The binder covers a mostly helical surface and neighbouring loops of its target, a CdiI immunity protein domain-containing protein from Pseudonocardiaceae. This surface mixes aromatic, aliphatic and charged side chains, and the 92-residue minibinder meets it mainly with its second and third helices. All structures and binding effects here are model predictions, so experiments might show something different.

Target sequence: MTIEHRAELNSVIYGLFRAPSLEREVAASMVEAMIAREYFLDGPQAYSQAIAQALNQADPVTADLQPPYNEADVRAFLALVHEELEKTRPWAP

Starting binder: PIRKLFEEIAKFFEEEAEKNKEEKENALALIKGLKRLMKIILKAKAEGDEAELKILVKDLKGLIAYLSRLLGVPDKTLNKLLDDVQNTVFNN

Co-folded model of the target and the binder:
């Protein structure tokens, strides 16, 4: 995982502090926010790459932050976000 | 200079959180993370780790944007905060 993608991963984690649940509907809503650039300053390519790389690493995704969900549940949620985000391809540049 | 800006930003979000009863608890939790990130940035700046500093500042800007949206901060104010962070950290 490159240093650059840590910031993008953390942006996704910030959204978990308010998330009412970690279900697919919430993941889809977060993806809509990513596409609309609401709460998310970068393009969807950046978040897809950051999530994919985080899920391929053993390092905890919540190590620096304490969202109200445990690590395993957060990683499962990130997988849902990635699935939903990939459905929105192709992306504008 | 950087420390003073960071203290001002943290205070601003604490005051905005007090105004928003519905989101106050969530905002205060994120502000703790904001302050921790600010301390890490000051350390990276002092150590001259420019690659790490760029990533940390990008992270800080994302958190500022999230808090601003959570608390209903106008876009004009958000953009000023983001510009102030960028300019102050990298021009000092």
């Amino acid at each position: 995982m490159t240093i650059e993608h840590r910031a993008e991963l953390n942006s996704v984690i910030y959204g978990l502090f308010r998330a009412p649940s970690l279900e697919r509907e919430v993941a889809a809503s977060m993806v809509e926010a990513m596409i609309a650039r609401e709460y998310f300053l970068d393009g969807p390519q950046a978040y897809s790459q950051a999530i994919a790389q985080a899920l391929n690493q053993a390092d905890p995704v919540t190590a620096d932050l304490q969202p109200p969900y445990n690590e395993a549940d957060v990683r499962a949620f990130l997988a849902l976000v990635h699935e939903e985000l990939e459905k929105t391809r192709p992306w504008a540049p | 200079p950087i420390r003073k800006l960071f203290e001002e930003i943290a205070k601003f979000f604490e005051e905005e959180a007090e105004k928003n009863k519905e989101e106050k608890e969530n905002a205060l939790a994120l502000i703790k993370g904001l302050k921790r990130l600010m301390k890490i940035i000051l350390k990276a700046k002092a150590e001259g780790d420019e690659a790490e500093l760029k990533i940390l500042v990008k992270d800080l800007k994302g958190l500022i944007a999230y808090l601003s949206r959570l608390l209903g901060v106008p876009d004009k104010t958000l953009n000023k905060l983001l510009d102030d962070v960028q300019n102050t950290v990298f021009n000092n």

Each design makes one edit to the current lead, the best binder so far, which at first is the starting sequence.

What does R69→H do in the binder's third helix?

Prediction: The design is predicted to bind much more tightly and becomes the current lead. Histidine lies against target Y39, as arginine does, and elsewhere binder E22 gains a salt bridge to target R18. A compact ring may suit the tyrosine better than a long charged chain, though the contacts leave the size of the gain unexplained.

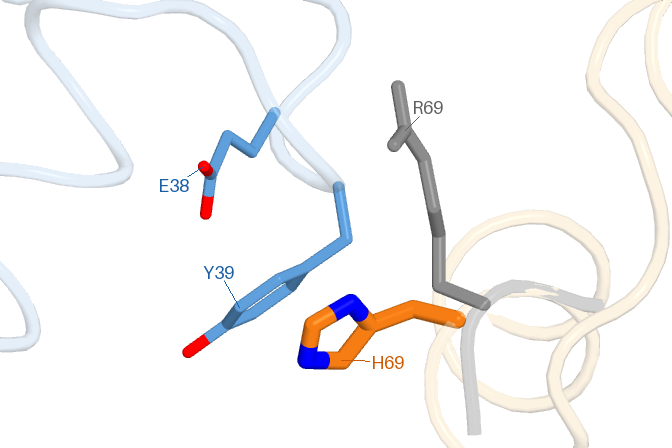
R69→H beside target E38 and Y39, with the old side chain in gray, the new one in orange and target residues in blue. Throughout, dashed lines are the polar contacts of just the one model drawn; only those that persist from model to model count as bonds in the text.

How does N26→P in the second helix affect binding?

Prediction: Predicted affinity increases, and the edit is carried forward. Asparagine only grazes target F17 and R18, whereas proline rests against R18. Its small nonpolar ring probably fits the hydrocarbon part of the arginine better than a polar amide does.

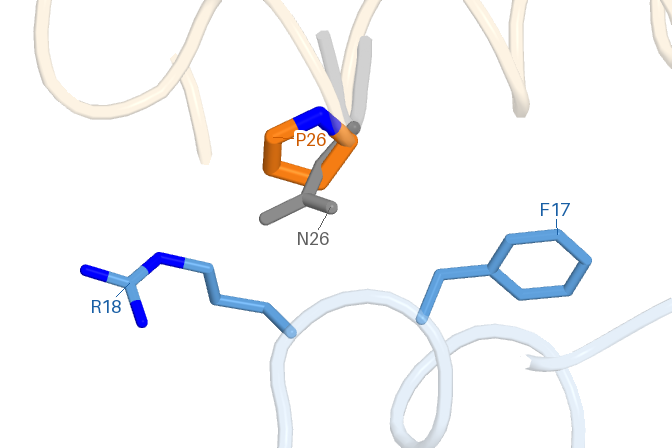
N26→P with target F17 and R18.

What follows from D59→V in the third helix?

Prediction: This design is predicted to bind far more weakly, so D59 stays. The aspartate contacts target A7 and N10 and hydrogen-bonds to N10 and Y14. A valine side chain cannot make those bonds, which is a likely cause, but the edited binder cannot be placed reliably on the target, so its contacts are unknown.

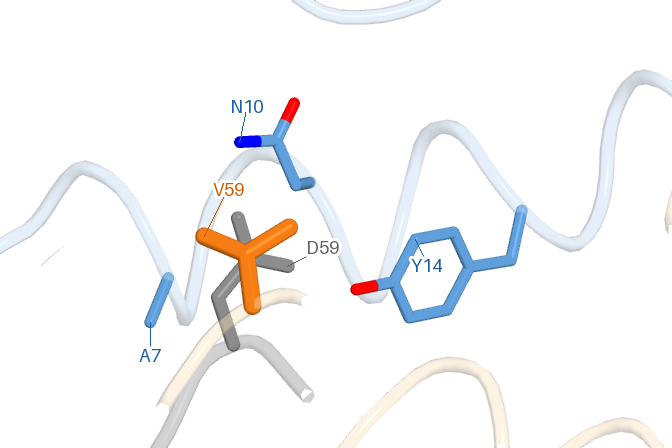
D59→V with target A7, N10 and Y14.

How does the binder fare with E23→W in the second helix?

Prediction: Predicted affinity decreases, and the current lead stands. Both side chains touch target R18, but only glutamate forms a salt bridge with it. Binder P26 also shifts its contact from target R18 to F17. The bulky indole may disturb the local fit in addition to removing the charge pair.

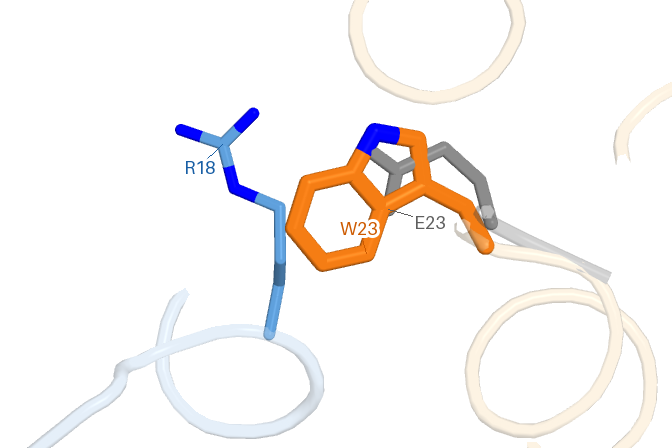
E23→W beside target R18.

What is the effect of K58→I in the third helix?

Prediction: Predicted affinity decreases sharply, and the edit is dropped. Lysine lies along target A7 and E8 and forms salt bridges to E8 and D42. Isoleucine keeps only the A7 contact, suggesting that this acidic patch needs a side chain with both reach and positive charge.

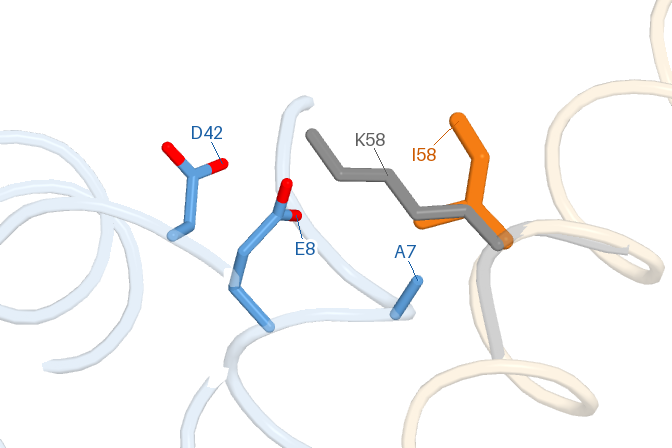
K58→I with target A7, E8 and D42.

What happens with Y66→S, also in the third helix?

Prediction: The serine design is predicted to bind more weakly, so tyrosine remains. Its ring nestles among target Y14, G15 and Y39, while serine makes only glancing contact with target S11, Y14 and Y39. Binder E23 also loses its close fit against target R18. Serine appears too small to fill this aromatic site.

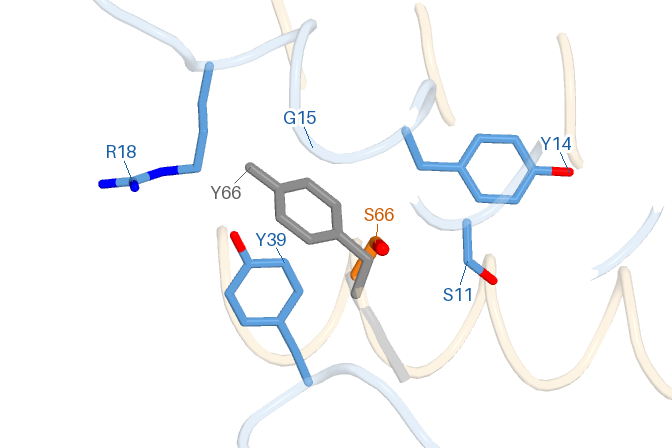
Y66→S among target S11, Y14, G15, R18 and Y39.

Where does P26→A in the second helix leave the design?

Prediction: Predicted affinity is about the same, and the current lead keeps proline. Alanine preserves the contact with target R18 and also meets F17. The earlier gain at this position therefore seems to reflect a small nonpolar side chain more than proline's special backbone geometry.

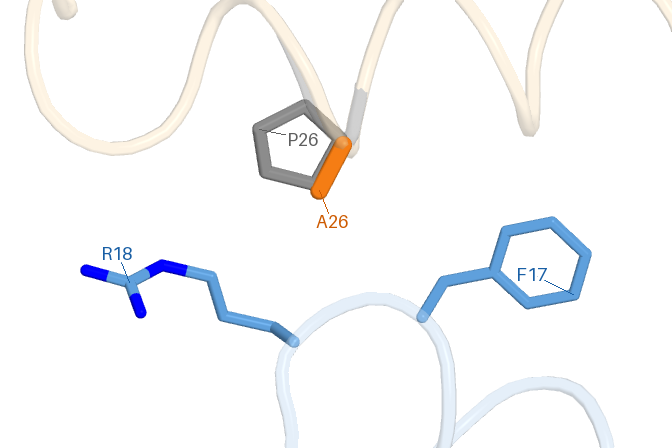
P26→A with target F17 and R18.

What does E52→M do in the third helix?

Prediction: The binder is predicted to bind much more weakly, and E52 is retained. Glutamate forms a salt bridge with target R6, whereas methionine leans on target I3. Binder L56 and D59 pick up contacts with R6, including a salt bridge from D59. In this design, the new arrangement apparently does not make up for the original one.

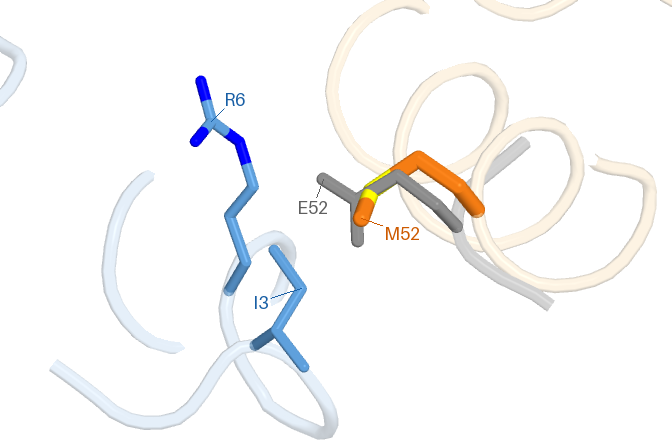
E52→M with target I3 and R6.

How does G62→E in the third helix play out?

Prediction: A large decrease in predicted affinity leaves glycine in place. Glycine hardly reaches target S11, Y14 and L41. Glutamate presses against S11 and L41 and hydrogen-bonds to target S11, Y47 and the L41 backbone. These added contacts do not explain the loss, but fitting a charged side chain into a tight space may cost more than its hydrogen bonds return.

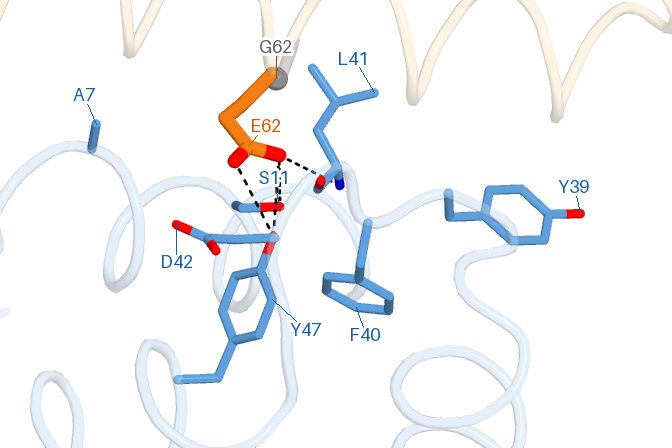
G62→E among target A7, S11, Y39, F40, L41, D42 and Y47.

What comes of R36→K in the second helix?

Prediction: The design is predicted to bind about as tightly as the current lead, which keeps arginine. Arginine rests against target D64, and lysine only brushes it. Either the close contact contributes little, or keeping a positive charge nearby is enough.

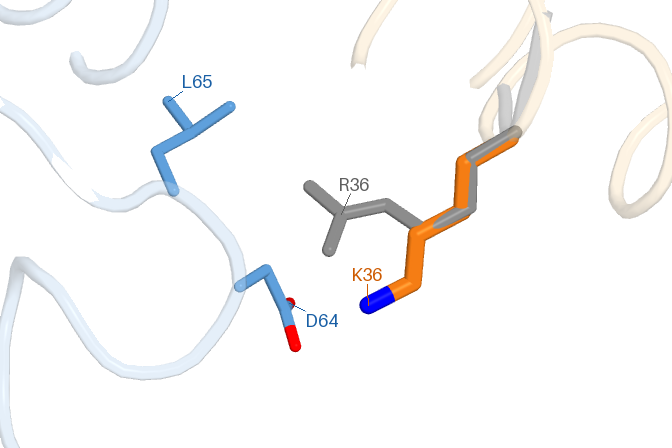
R36→K near target D64 and L65.

What is the effect of G33→I in the second helix?

Prediction: This design is predicted to bind more tightly and takes over as the current lead. Glycine has no consistent contact with the target, while isoleucine reaches target F17 and L65. Covering this hydrophobic patch is the likely benefit, and replacing a flexible glycine may also steady the helix.

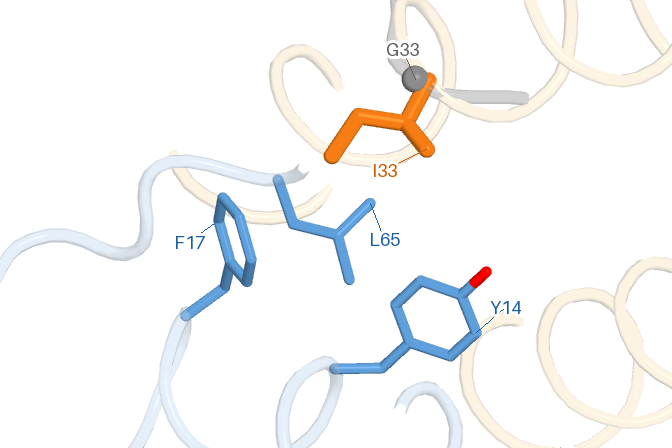
G33→I with target Y14, F17 and L65.

How does the binder respond to A65→I in the third helix?

Prediction: Predicted affinity decreases greatly, so alanine stays. Alanine sits against target L41. Isoleucine touches both L41 and Y39, but binder L82, in the fourth helix, loses its own contact with L41. The larger, branched side chain may crowd a spot that is already well filled.

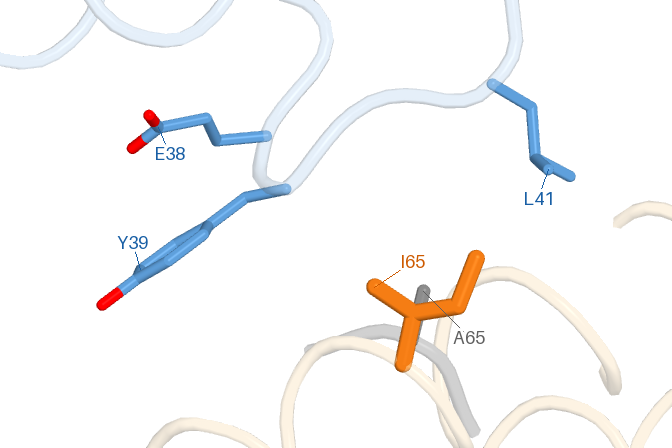
A65→I with target E38, Y39 and L41.

What happens with I55→E in the third helix?

Prediction: There is little change in predicted affinity, and the edit is not adopted. Isoleucine contacts target I3 and R6. Glutamate still touches I3 and hydrogen-bonds to the backbone of target R6 and A7, but it also brings its negative charge close to target E8. The new bonds and the repulsion may roughly cancel.

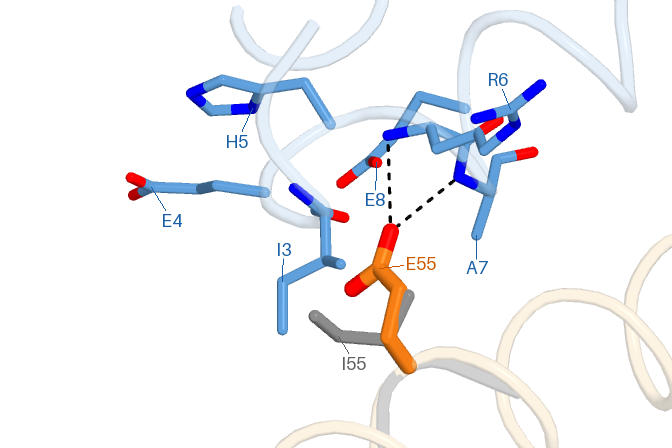
I55→E alongside target I3, E4, H5, R6, A7 and E8.

What does G62→E do now that the current lead carries I33?

Prediction: It is again predicted to bind far more weakly, and glycine is kept. Glycine still only skims target S11, Y14 and L41, and this time the glutamate design has no dependable bound structure to inspect. Both results fit the idea that the third helix comes too close to the target here to accommodate glutamate.

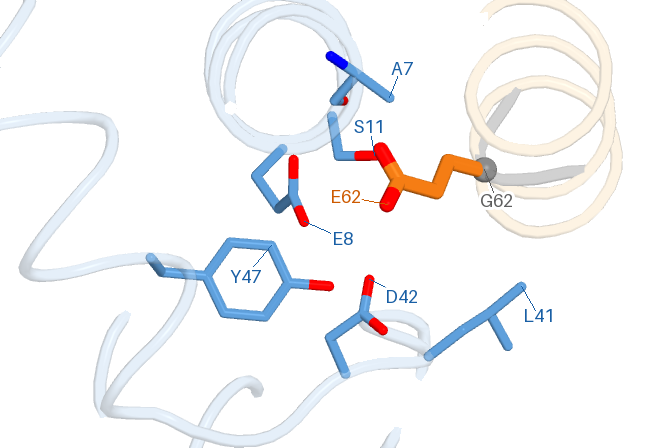
G62→E laid onto the earlier design's pose, with target A7, E8, S11, L41, D42 and Y47.

And how does E52→M fare with binder I33 present?

Prediction: Predicted affinity is essentially unchanged, and the current lead keeps E52. As before, methionine trades the salt bridge to target R6 for contact with target I3, while binder L56 and D59 engage R6. The contacts do not explain why the same exchange is so costly in the earlier design. An edit's effect may depend on the rest of the binder, so the need for this salt bridge is uncertain.

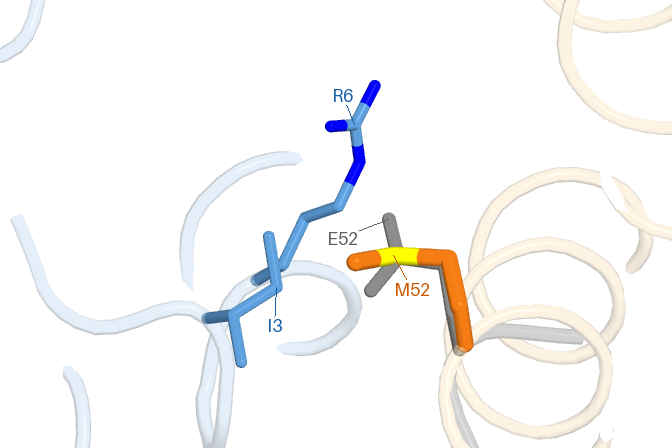
E52→M beside target I3 and R6.

What follows from Y66→F in the third helix?

Prediction: The two designs are predicted to bind about equally tightly, and tyrosine stays. Phenylalanine makes the same contacts with target Y14, G15 and Y39. Read alongside the serine design, this suggests that the ring does the work and the hydroxyl is dispensable.

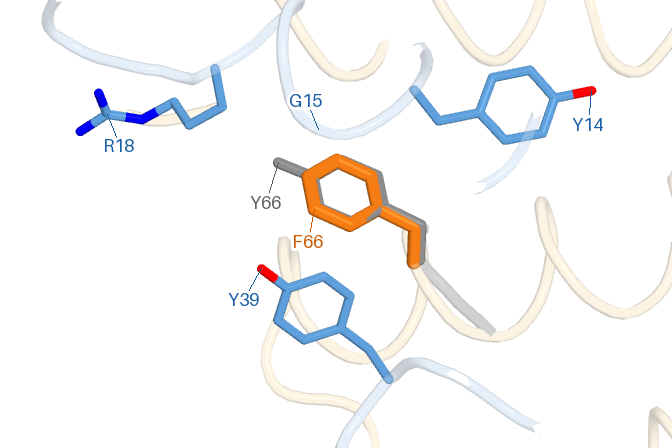
Y66→F among target Y14, G15, R18 and Y39.

How does E23→F in the second helix affect binding?

Prediction: Predicted affinity holds roughly level, leaving the current lead as it is. Phenylalanine stays against target R18 without the salt bridge, and binder P26 adds a contact with target F17. The charge pair thus seems replaceable. Tryptophan's poorer result may come from its greater bulk and the loss of P26's contact with R18, although that design also lacks binder I33.

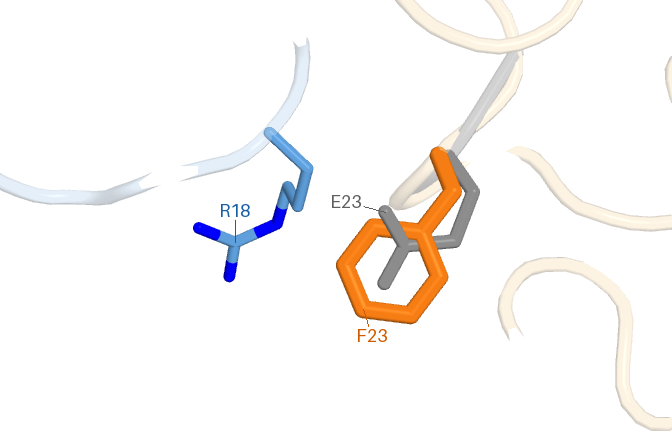
E23→F beside target R18.

The best design overall is R69→H + N26→P + G33→I. It is predicted to bind much more tightly than the starting binder, and its interface is modelled with confidence.

Final binder: PIRKLFEEIAKFFEEEAEKNKEEKEPALALIKILKRLMKIILKAKAEGDEAELKILVKDLKGLIAYLSHLLGVPDKTLNKLLDDVQNTVFNN

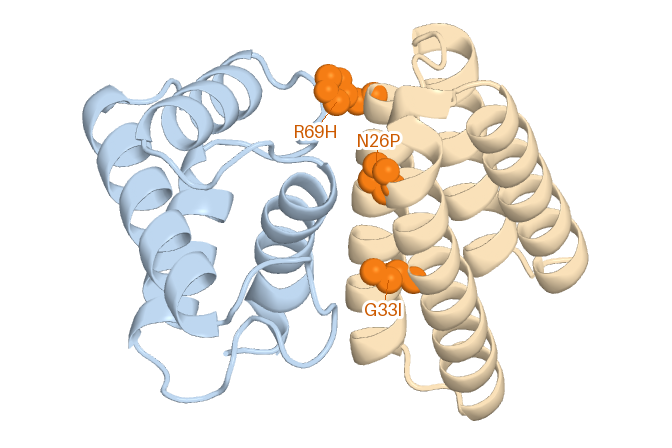
The whole final complex, with the target in pale blue, the binder in pale orange and the side chains that differ from the start as orange spheres.

Against this target, the predictions favor a third helix that combines polar anchors with rings. Binder position 58 calls for a long, positive side chain toward target E8 and D42, and position 59 for a hydrogen-bonding aspartate toward target N10 and Y14. Tyrosine or phenylalanine at 66 fills the site formed by target Y14, G15 and Y39, and histidine is strongly preferred to arginine at 69. Glutamate at 52, facing target R6, is the safer choice, though its advantage is inconsistent.

On the second helix, the predictions favor nonpolar cover: a small proline or alanine at 26 beside target R18, and isoleucine at 33 over target F17 and L65. There is some freedom at binder positions 23 (glutamate or phenylalanine), 36 (arginine or lysine) and, in the third helix, 55 (isoleucine or glutamate). The edits to avoid are branched hydrophobic replacements at 58 and 59, loss of the ring at 66 and tryptophan at 23. Positions 62 and 65 appear best kept small, since glutamate at the first and isoleucine at the second sharply decrease predicted affinity even where they add contacts.